Client: The target is ribosomal protein S8 from Ochrophyta: MVNDTISDMLTRIRNGNLVNHKVVKVDYTRLNYMLTRLLKAEGFIRGYETVKKENQKYIFLYLKYYSTNPKRSVIRGIQRVSKPGLRIYVNKNQIPTIFGNQGIAILSTSNGILTSLQAKELGVGGEVICYIW

The starting nanobody, numbered sequentially, is: QVQLQESGGGLVQAGGSLRLSCAASGRLSDFIVMGWYRQAPGKERELVATIYRPGFTDYADSVRGRFTIARDNAKNTVYLQMNSLNPEDTAVYYCNAERYSGSSDYLDEYWGQGTQVTVSS

Structure prediction before any mutation:
């Protein structure tokens, strides 16, 4: 059993993009699902599908690439920030800007899982889950 | 054991159309990703079109707007409609499918034997 299922998901995405896989499988958790929905809404993945098999749930993430030569993934990088045992919090004034607004930070807030822009607009801080660019 | 069988290739004049078919021996709904690749003489195999199980499609830039990929789950067949063909489309076309076996994190990959498409000027 993986103790940090978000880190496992981010690693699988990173590895899948490195080898240009069309799809990656991740374990279903509420947080993984919320992150997946946010990745789709922000245009980082092509889509996703929740699958139930033998009393286990998975998410298939359909990875997104630019049609350039060489082929390049839309997700350029992912960095886990807050980890079990070392949580990183910011207030509304400390929300980081990622690569001149070309990336986003994902925060867990009292208002749910938000992008850095959404958190700034609502005037809330929270735990910084990851950076994605 | 999954088998993929292409059909519909042949000789066609420039500007013409062909429709390729790929029949699968297993249920098409079991495949997460299906698509078409092509390989011209002396070149590497290249991706032409992809259809994902939820219905998303993607195309190589060289064929976008001319080729359409579609699936018919009832007939267990994936189609590639090729319009406005030019001699640069001449290649062996291969059907490809990927299925989740359930026993690992990897998808099983299957290939057909290919069908020749030749476009004359």
């Amino acid at each position: 059993m993986v103790n940090d299922t978000i880190s496992d998901m981010l690693t699988r995405i990173r590895n899948g993009n490195l080898v240009n896989h069309k799809v990656v499988k991740v374990d279903y958790t509420r947080l993984n699902y919320m992150l997946t929905r946010l990745l789709k809404a922000e245009g980082f993945i092509r889509g996703y599908e929740t699958v139930k098999k033998e009393n286990q749930k998975y998410i298939f993430l359909y990875l997104k690439y630019y049609s350039t030569n060489p082929k390049r993934s839309v997700i350029r990088g992912i960095q886990r920030v807050s980890k079990p045992g070392l949580r990183i919090y910011v207030n509304k004034n400390q929300i980081p800007t990622i690569f001149g607004n070309q990336g986003i930070a994902i925060l867990s807030t009292s208002n749910g899982i938000l992008t850095s822009l959404q958190a700034k607009e609502l005037g809330v801080g929270g735990e910084v889950i990851c950076y994605i660019w | 054991q999954v088998q993929l069988q292409e059909s519909g290739g042949g000789l066609v004049q420039a500007g013409g159309s062909l429709r390729l078919s790929c029949a699968a021996s297993g249920r098409l709904s079991d495949f997460i990703v299906m698509g078409w690749y092509r390989q011209a003489p002396g070149k590497e195999r290249e991706l032409v079109a992809t259809i994902y199980r939820p219905g998303f499609t993607d195309y190589a830039d060289s064929v976008r707007g001319r080729f359409t990929i579609a699936r018919d789950n009832a007939k267990n067949t994936v189609y590639l409609q090729m319009n406005s063909l030019n001699p640069e489309d001449t290649a062996v076309y291969y059907c490809n499918a990927e299925r989740y076996s359930g026993s690992s994190d990897y998808l099983d990959e299957y290939w057909g034997q290919g069908t020749q498409v030749t476009v004359s000027s």

Consultant: Every structure and binding outcome here is a prediction, with no experimental measurement behind it.

Client: The binder's Tyr52, in CDR2, rests against the target's Lys22, Arg46 and Tyr62. Is Y52L predicted to make a better binder?

Consultant: No, a worse one. Leucine keeps Arg46 and Tyr62 but loses Lys22, and the pose shifts, breaking the hydrogen bond from the binder's Tyr37 to that lysine. A broad ring probably spans this spot better. The starting design remains the incumbent.

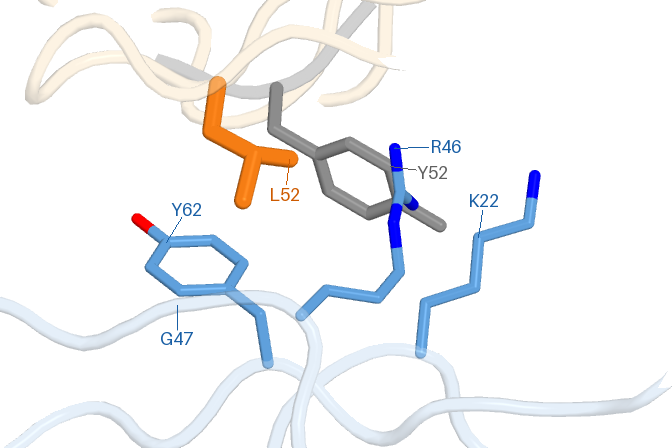
Y52L beside target Lys22, Arg46 and Tyr62, with the old side chain gray, the new one orange and target residues blue. Each close-up shows one of several predicted models, with close polar atoms joined by dashes; the text counts only contacts that most of the models share.

Client: In CDR3, Tyr100 hydrogen-bonds to the target's Lys25 and packs against it and Phe60. Will Y100D let the binder engage more strongly?

Consultant: Yes, more strongly, by prediction. Aspartate keeps Phe60 and forms salt bridges with target Lys25 and Lys53, while the binder's Asp105 gives up its own bridge to Lys25. A small polar side chain seems to suit these lysines. This becomes the incumbent.

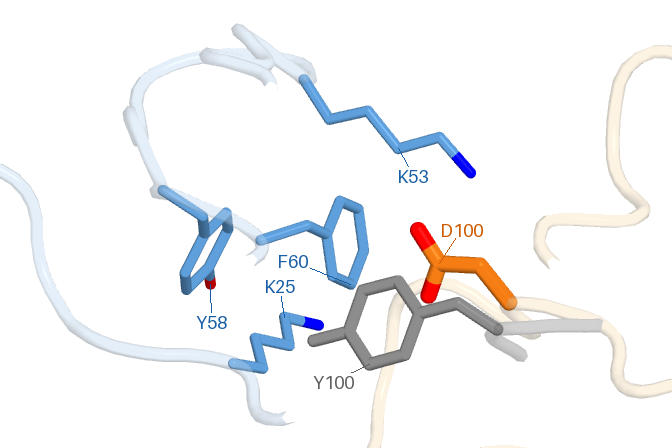
Y100D with target Lys25, Lys53 and Phe60.

Client: Ile32 in CDR1 touches target Phe60 and Tyr62, Pro54 in CDR2 touches Glu49 and Tyr62, and Gly102 in CDR3 grazes Lys25 and Lys53. Do I32L, P54I and G102S together render the binder less effective?

Consultant: No, more effective in the model. Leu32 keeps both aromatic partners, Ile54 adds target Gly47, and Ser102 has no lasting contact. Elsewhere, the binder's Tyr106 gains target His21, though some other contacts go. Snugger packing may help, but no single swap can take the credit. All three join the incumbent.

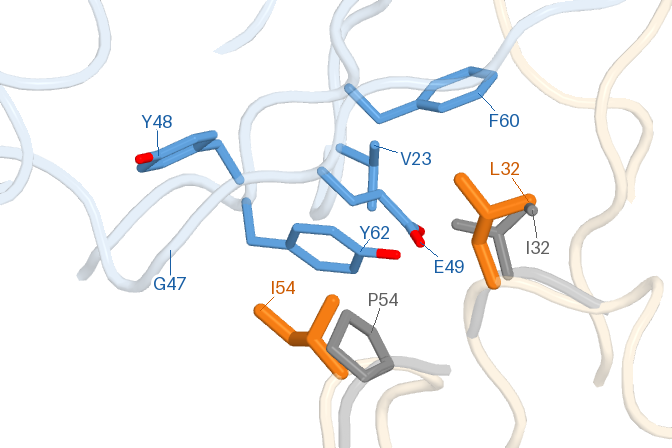
I32L and P54I near target Gly47, Glu49, Phe60 and Tyr62.

Client: Ile54 now lies against target Gly47, Glu49 and Tyr62. What's the binding outcome of I54F?

Consultant: A predicted reduction. The ring reaches Arg46 and keeps Gly47 and Tyr62, but leaves Glu49. It may fit this stretch of strand less neatly than a compact, branched side chain. Ile54 stays.

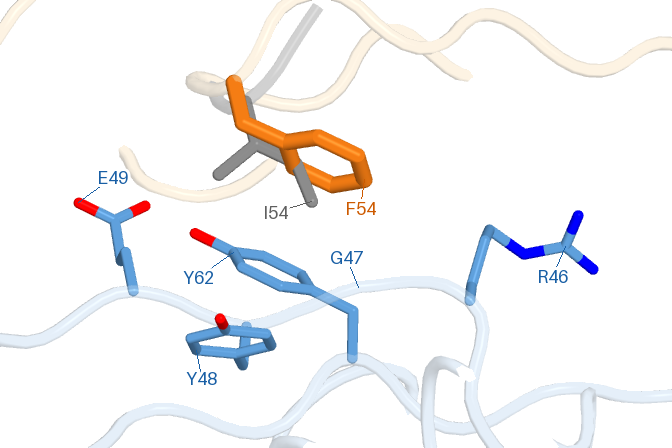
I54F with target Arg46, Gly47, Glu49 and Tyr62.

Client: Leu32 meets target Phe60 and Tyr62, Tyr52 meets Lys22 and Tyr62, and Asp100 bridges Lys25 and Lys53 while touching Phe60. Do L32I, Y52F and D100A make a better binder?

Consultant: No, the prediction is far worse. Ile32 adds Val23 and Phe52 adds Arg46, but Ala100 retains only Phe60. Leaving the lysines without a polar partner there is a plausible cause, though the swaps cannot be separated. The incumbent stands.

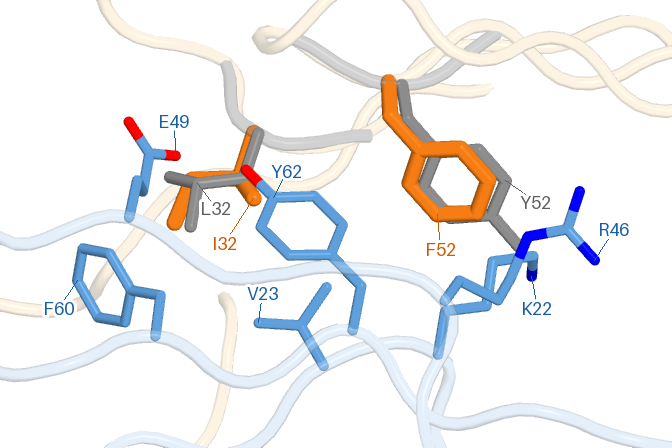
L32I and Y52F among target Lys22, Val23, Arg46, Phe60 and Tyr62.

Client: Asp58 in CDR2 forms a salt bridge with target Arg46. Will D58E let the binder engage more strongly?

Consultant: No, about as strongly in the model. Glutamate keeps the bridge and also leans on the arginine. Either acid seems able to reach it, and the incumbent keeps Asp58.

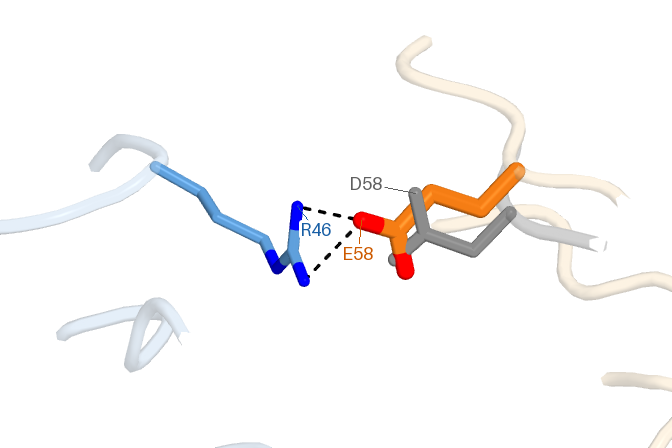
D58E with target Arg46.

Client: Back to Ile54, against target Gly47, Glu49 and Tyr62. Does I54R render the binder less effective?

Consultant: Yes, it is predicted to be far less effective. Arginine hydrogen-bonds to the target's Tyr48 backbone and touches Glu49 and Tyr62, but forms no salt bridge with that glutamate. Gly47 is lost, as is the contact between the binder's Leu32 and Tyr62. A long, charged side chain probably disturbs the packing, so isoleucine remains.

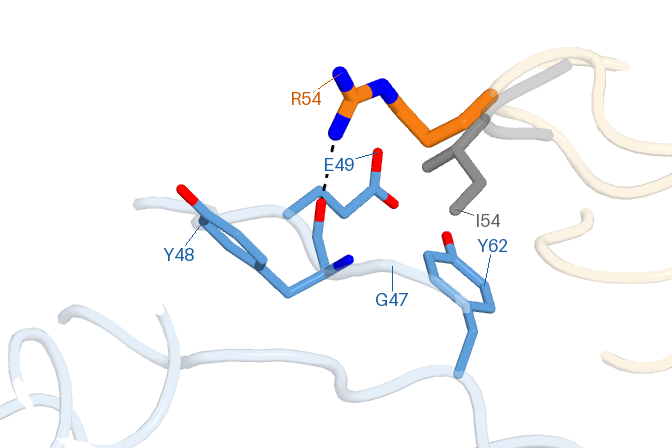
I54R with target Gly47, Tyr48, Glu49 and Tyr62.

Client: Thr50 in CDR2 sits against target Lys22. What's the binding outcome of T50I?

Consultant: No meaningful shift is predicted. Isoleucine touches the same lysine, suggesting that the threonine hydroxyl matters little. The incumbent keeps Thr50.

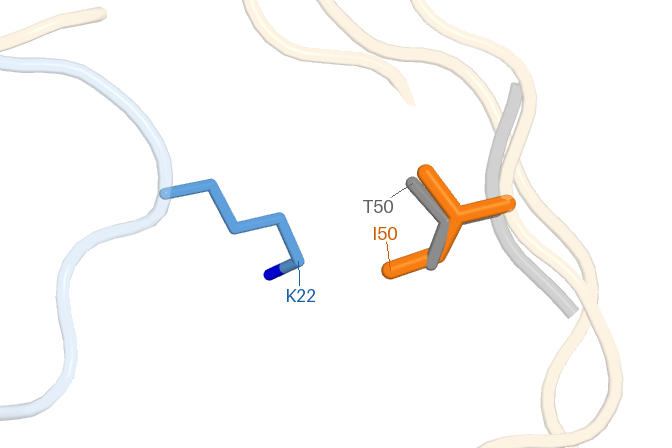
T50I with target Lys22.

Client: Phe56, also in CDR2, rests on target Arg46. Does F56G make a better binder?

Consultant: Yes, by prediction it does. Glycine has no steady contact with the target, so the contacts don't explain the gain. Perhaps the loop settles more easily without the ring. This design is the new incumbent.

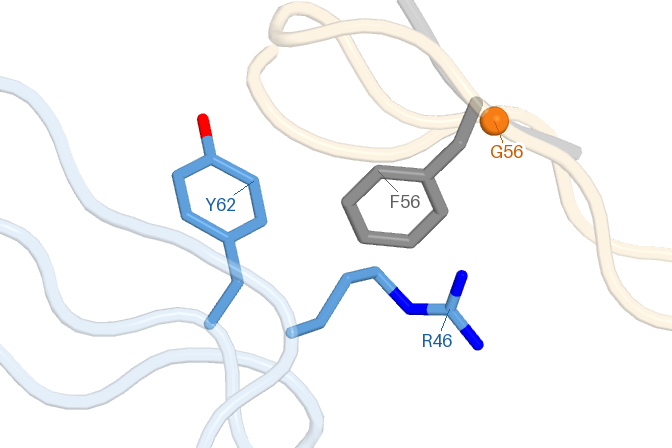
F56G near target Arg46 and Tyr62.

Client: Asp100 bridges target Lys25 and Lys53 and touches Phe60. Will D100S let the binder engage more strongly?

Consultant: No, about as strongly, according to the model. Serine keeps Phe60 but loses both salt bridges, so those appear dispensable. The earlier gain over tyrosine may owe more to being small and polar than to being charged. Asp100 stays.

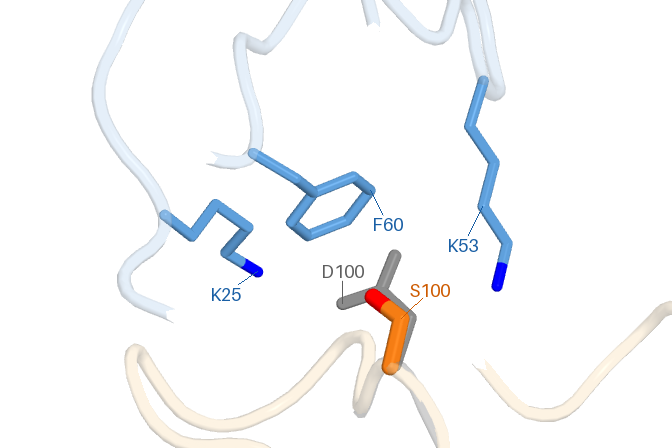
D100S with target Lys25, Lys53 and Phe60.

Client: Gly56 has no steady partner, Asp100 meets target Lys25, Lys53 and Phe60, and Ser104 in CDR3 only brushes Lys25. Do G56F, D100L and S104D render the binder less effective?

Consultant: Yes, far less effective in the prediction. Phe56 returns to Arg46, Leu100 lies against Lys25 and Phe60 without salt bridges, and Asp104 finds no stable partner. The binder's Leu32 also trades Tyr62 for Val23. Undoing the helpful glycine and placing a hydrophobic group beside the lysines could both contribute, but their shares are unknown. The incumbent holds.

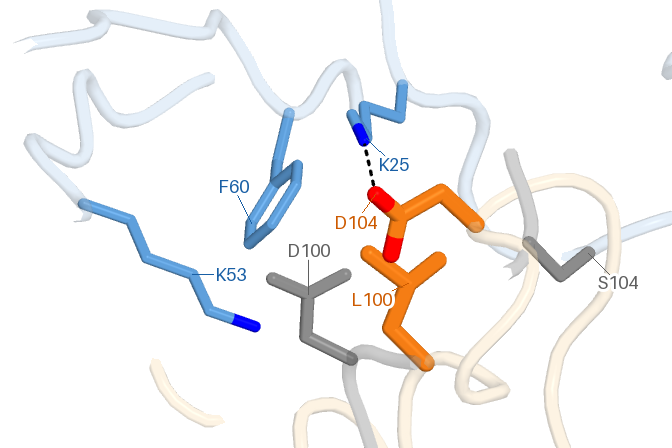
D100L and S104D near target Lys25, Lys53 and Phe60.

Client: Tyr52 touches target Lys22, Arg46 and Tyr62. What's the binding outcome of Y52F alone?

Consultant: No meaningful predicted shift. Phenylalanine keeps all three contacts. Given the result with leucine, the ring seems to matter more than the hydroxyl, and this swap looks a less likely cause of the drop seen with L32I and D100A. Tyr52 stays.

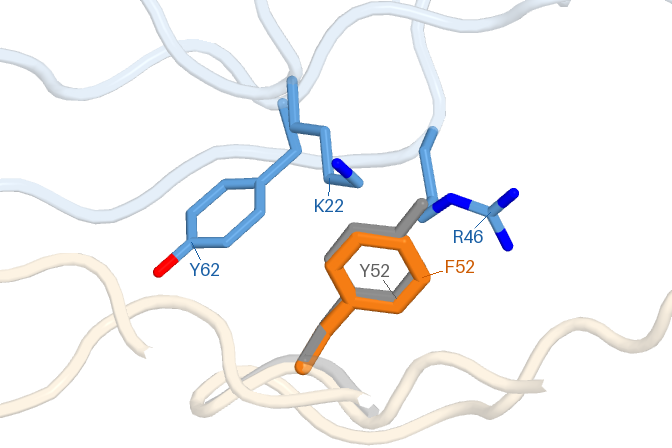
Y52F with target Lys22, Arg46 and Tyr62.

Client: Asp58 pairs with target Arg46. Does D58R make a better binder?

Consultant: No, a far worse one by prediction. The salt bridge disappears and the binder takes a different pose, with Arg58 against target Trp133. Repulsion from Arg46 is the likely reason. The incumbent is unchanged.

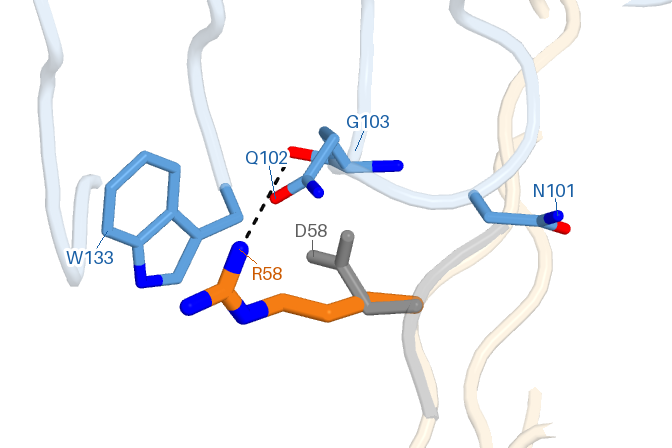
D58R near target Asn101, Gln102, Gly103 and Trp133, with the old binder laid onto the new pose.

Client: Asp58 has that bridge, while its neighbors Thr57 and Tyr59 only skim target Arg46 and Thr68, respectively. Will T57K, D58Q and Y59R let the binder engage more strongly?

Consultant: No, less strongly in the model. Gln58 offers Arg46 a hydrogen bond in place of the salt bridge, and the binder's Tyr52 adds another. Lys57 hardly reaches the arginine, and Arg59 has no steady contact. Removing an acid and adding two positive charges near Arg46 probably hurts, though no one swap can be blamed. None is kept.

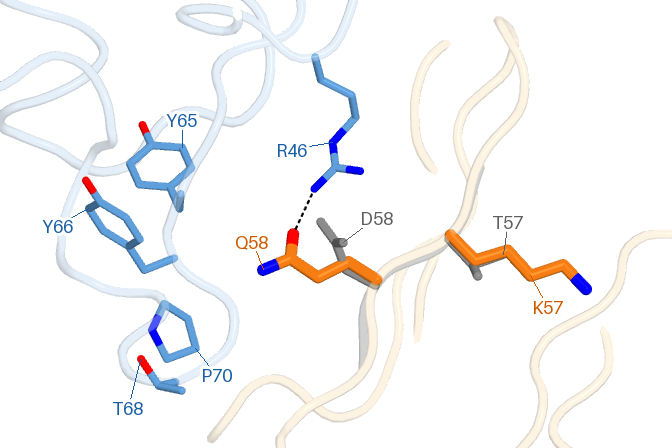
T57K and D58Q near target Arg46 and Thr68.

Client: Ser101 in CDR3 makes only glancing contact with target Lys25. Does S101A render the binder less effective?

Consultant: No, it is predicted to be equally effective. Alanine is just as peripheral, which probably explains the indifference, although the binder's Asp105 stops packing against target Arg12. Ser101 stays.

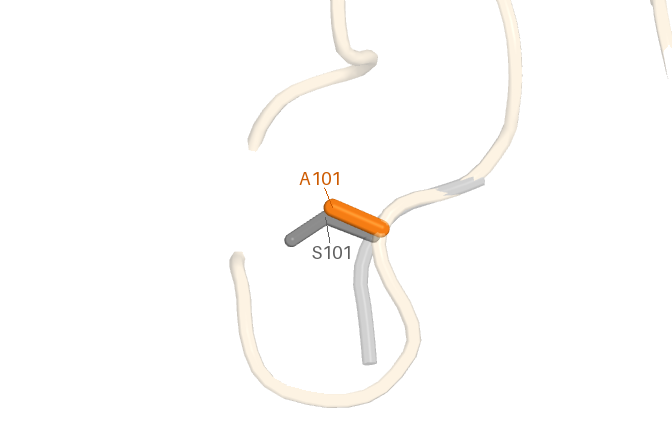
S101A, with no target residue close enough to be drawn.

Client: Which design comes out best overall?

Consultant: The incumbent carrying I32L, P54I, F56G, Y100D and G102S. It is predicted to bind far better than the start, with a confidently modelled interface.

Its sequence is: QVQLQESGGGLVQAGGSLRLSCAASGRLSDFLVMGWYRQAPGKERELVATIYRIGGTDYADSVRGRFTIARDNAKNTVYLQMNSLNPEDTAVYYCNAERDSSSSDYLDEYWGQGTQVTVSS

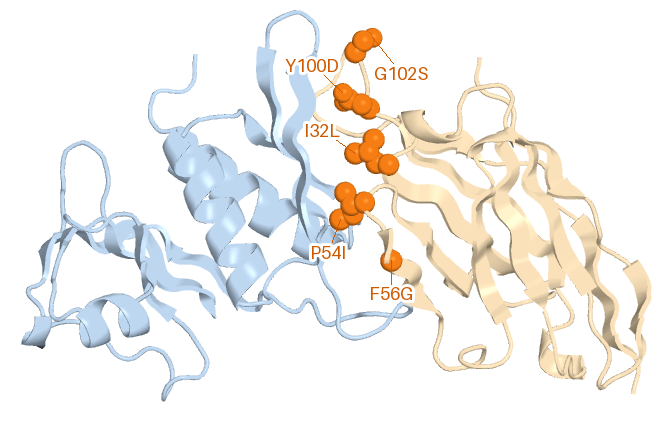
The whole final complex, with the target pale blue, the binder pale orange and side chains that differ from the start as orange spheres.

Client: What does this target want from a binder?

Consultant: The predictions favor close packing around the target's Phe60 and Tyr62: an aromatic ring at binder position 52, isoleucine rather than phenylalanine or arginine at 54, and leucine at 32, though that leucine is never assessed alone. They also favor an acid at 58 facing target Arg46, a small polar residue at 100 beside target Lys25 and Lys53, and glycine over phenylalanine at 56.

In the modelled interface, the binder's Tyr37 and Glu98 hold target Lys22, its Arg53 pairs with Glu49, and its Asp105 pairs with Arg12, but no swap tests these. Positions 50 and 101 tolerate the modest changes tried.

The predictions argue against losing the ring at 52, putting a large side chain at 54, or placing positive charge at 58. Hydrophobic residues at 100 also look risky, though that evidence comes from combined swaps.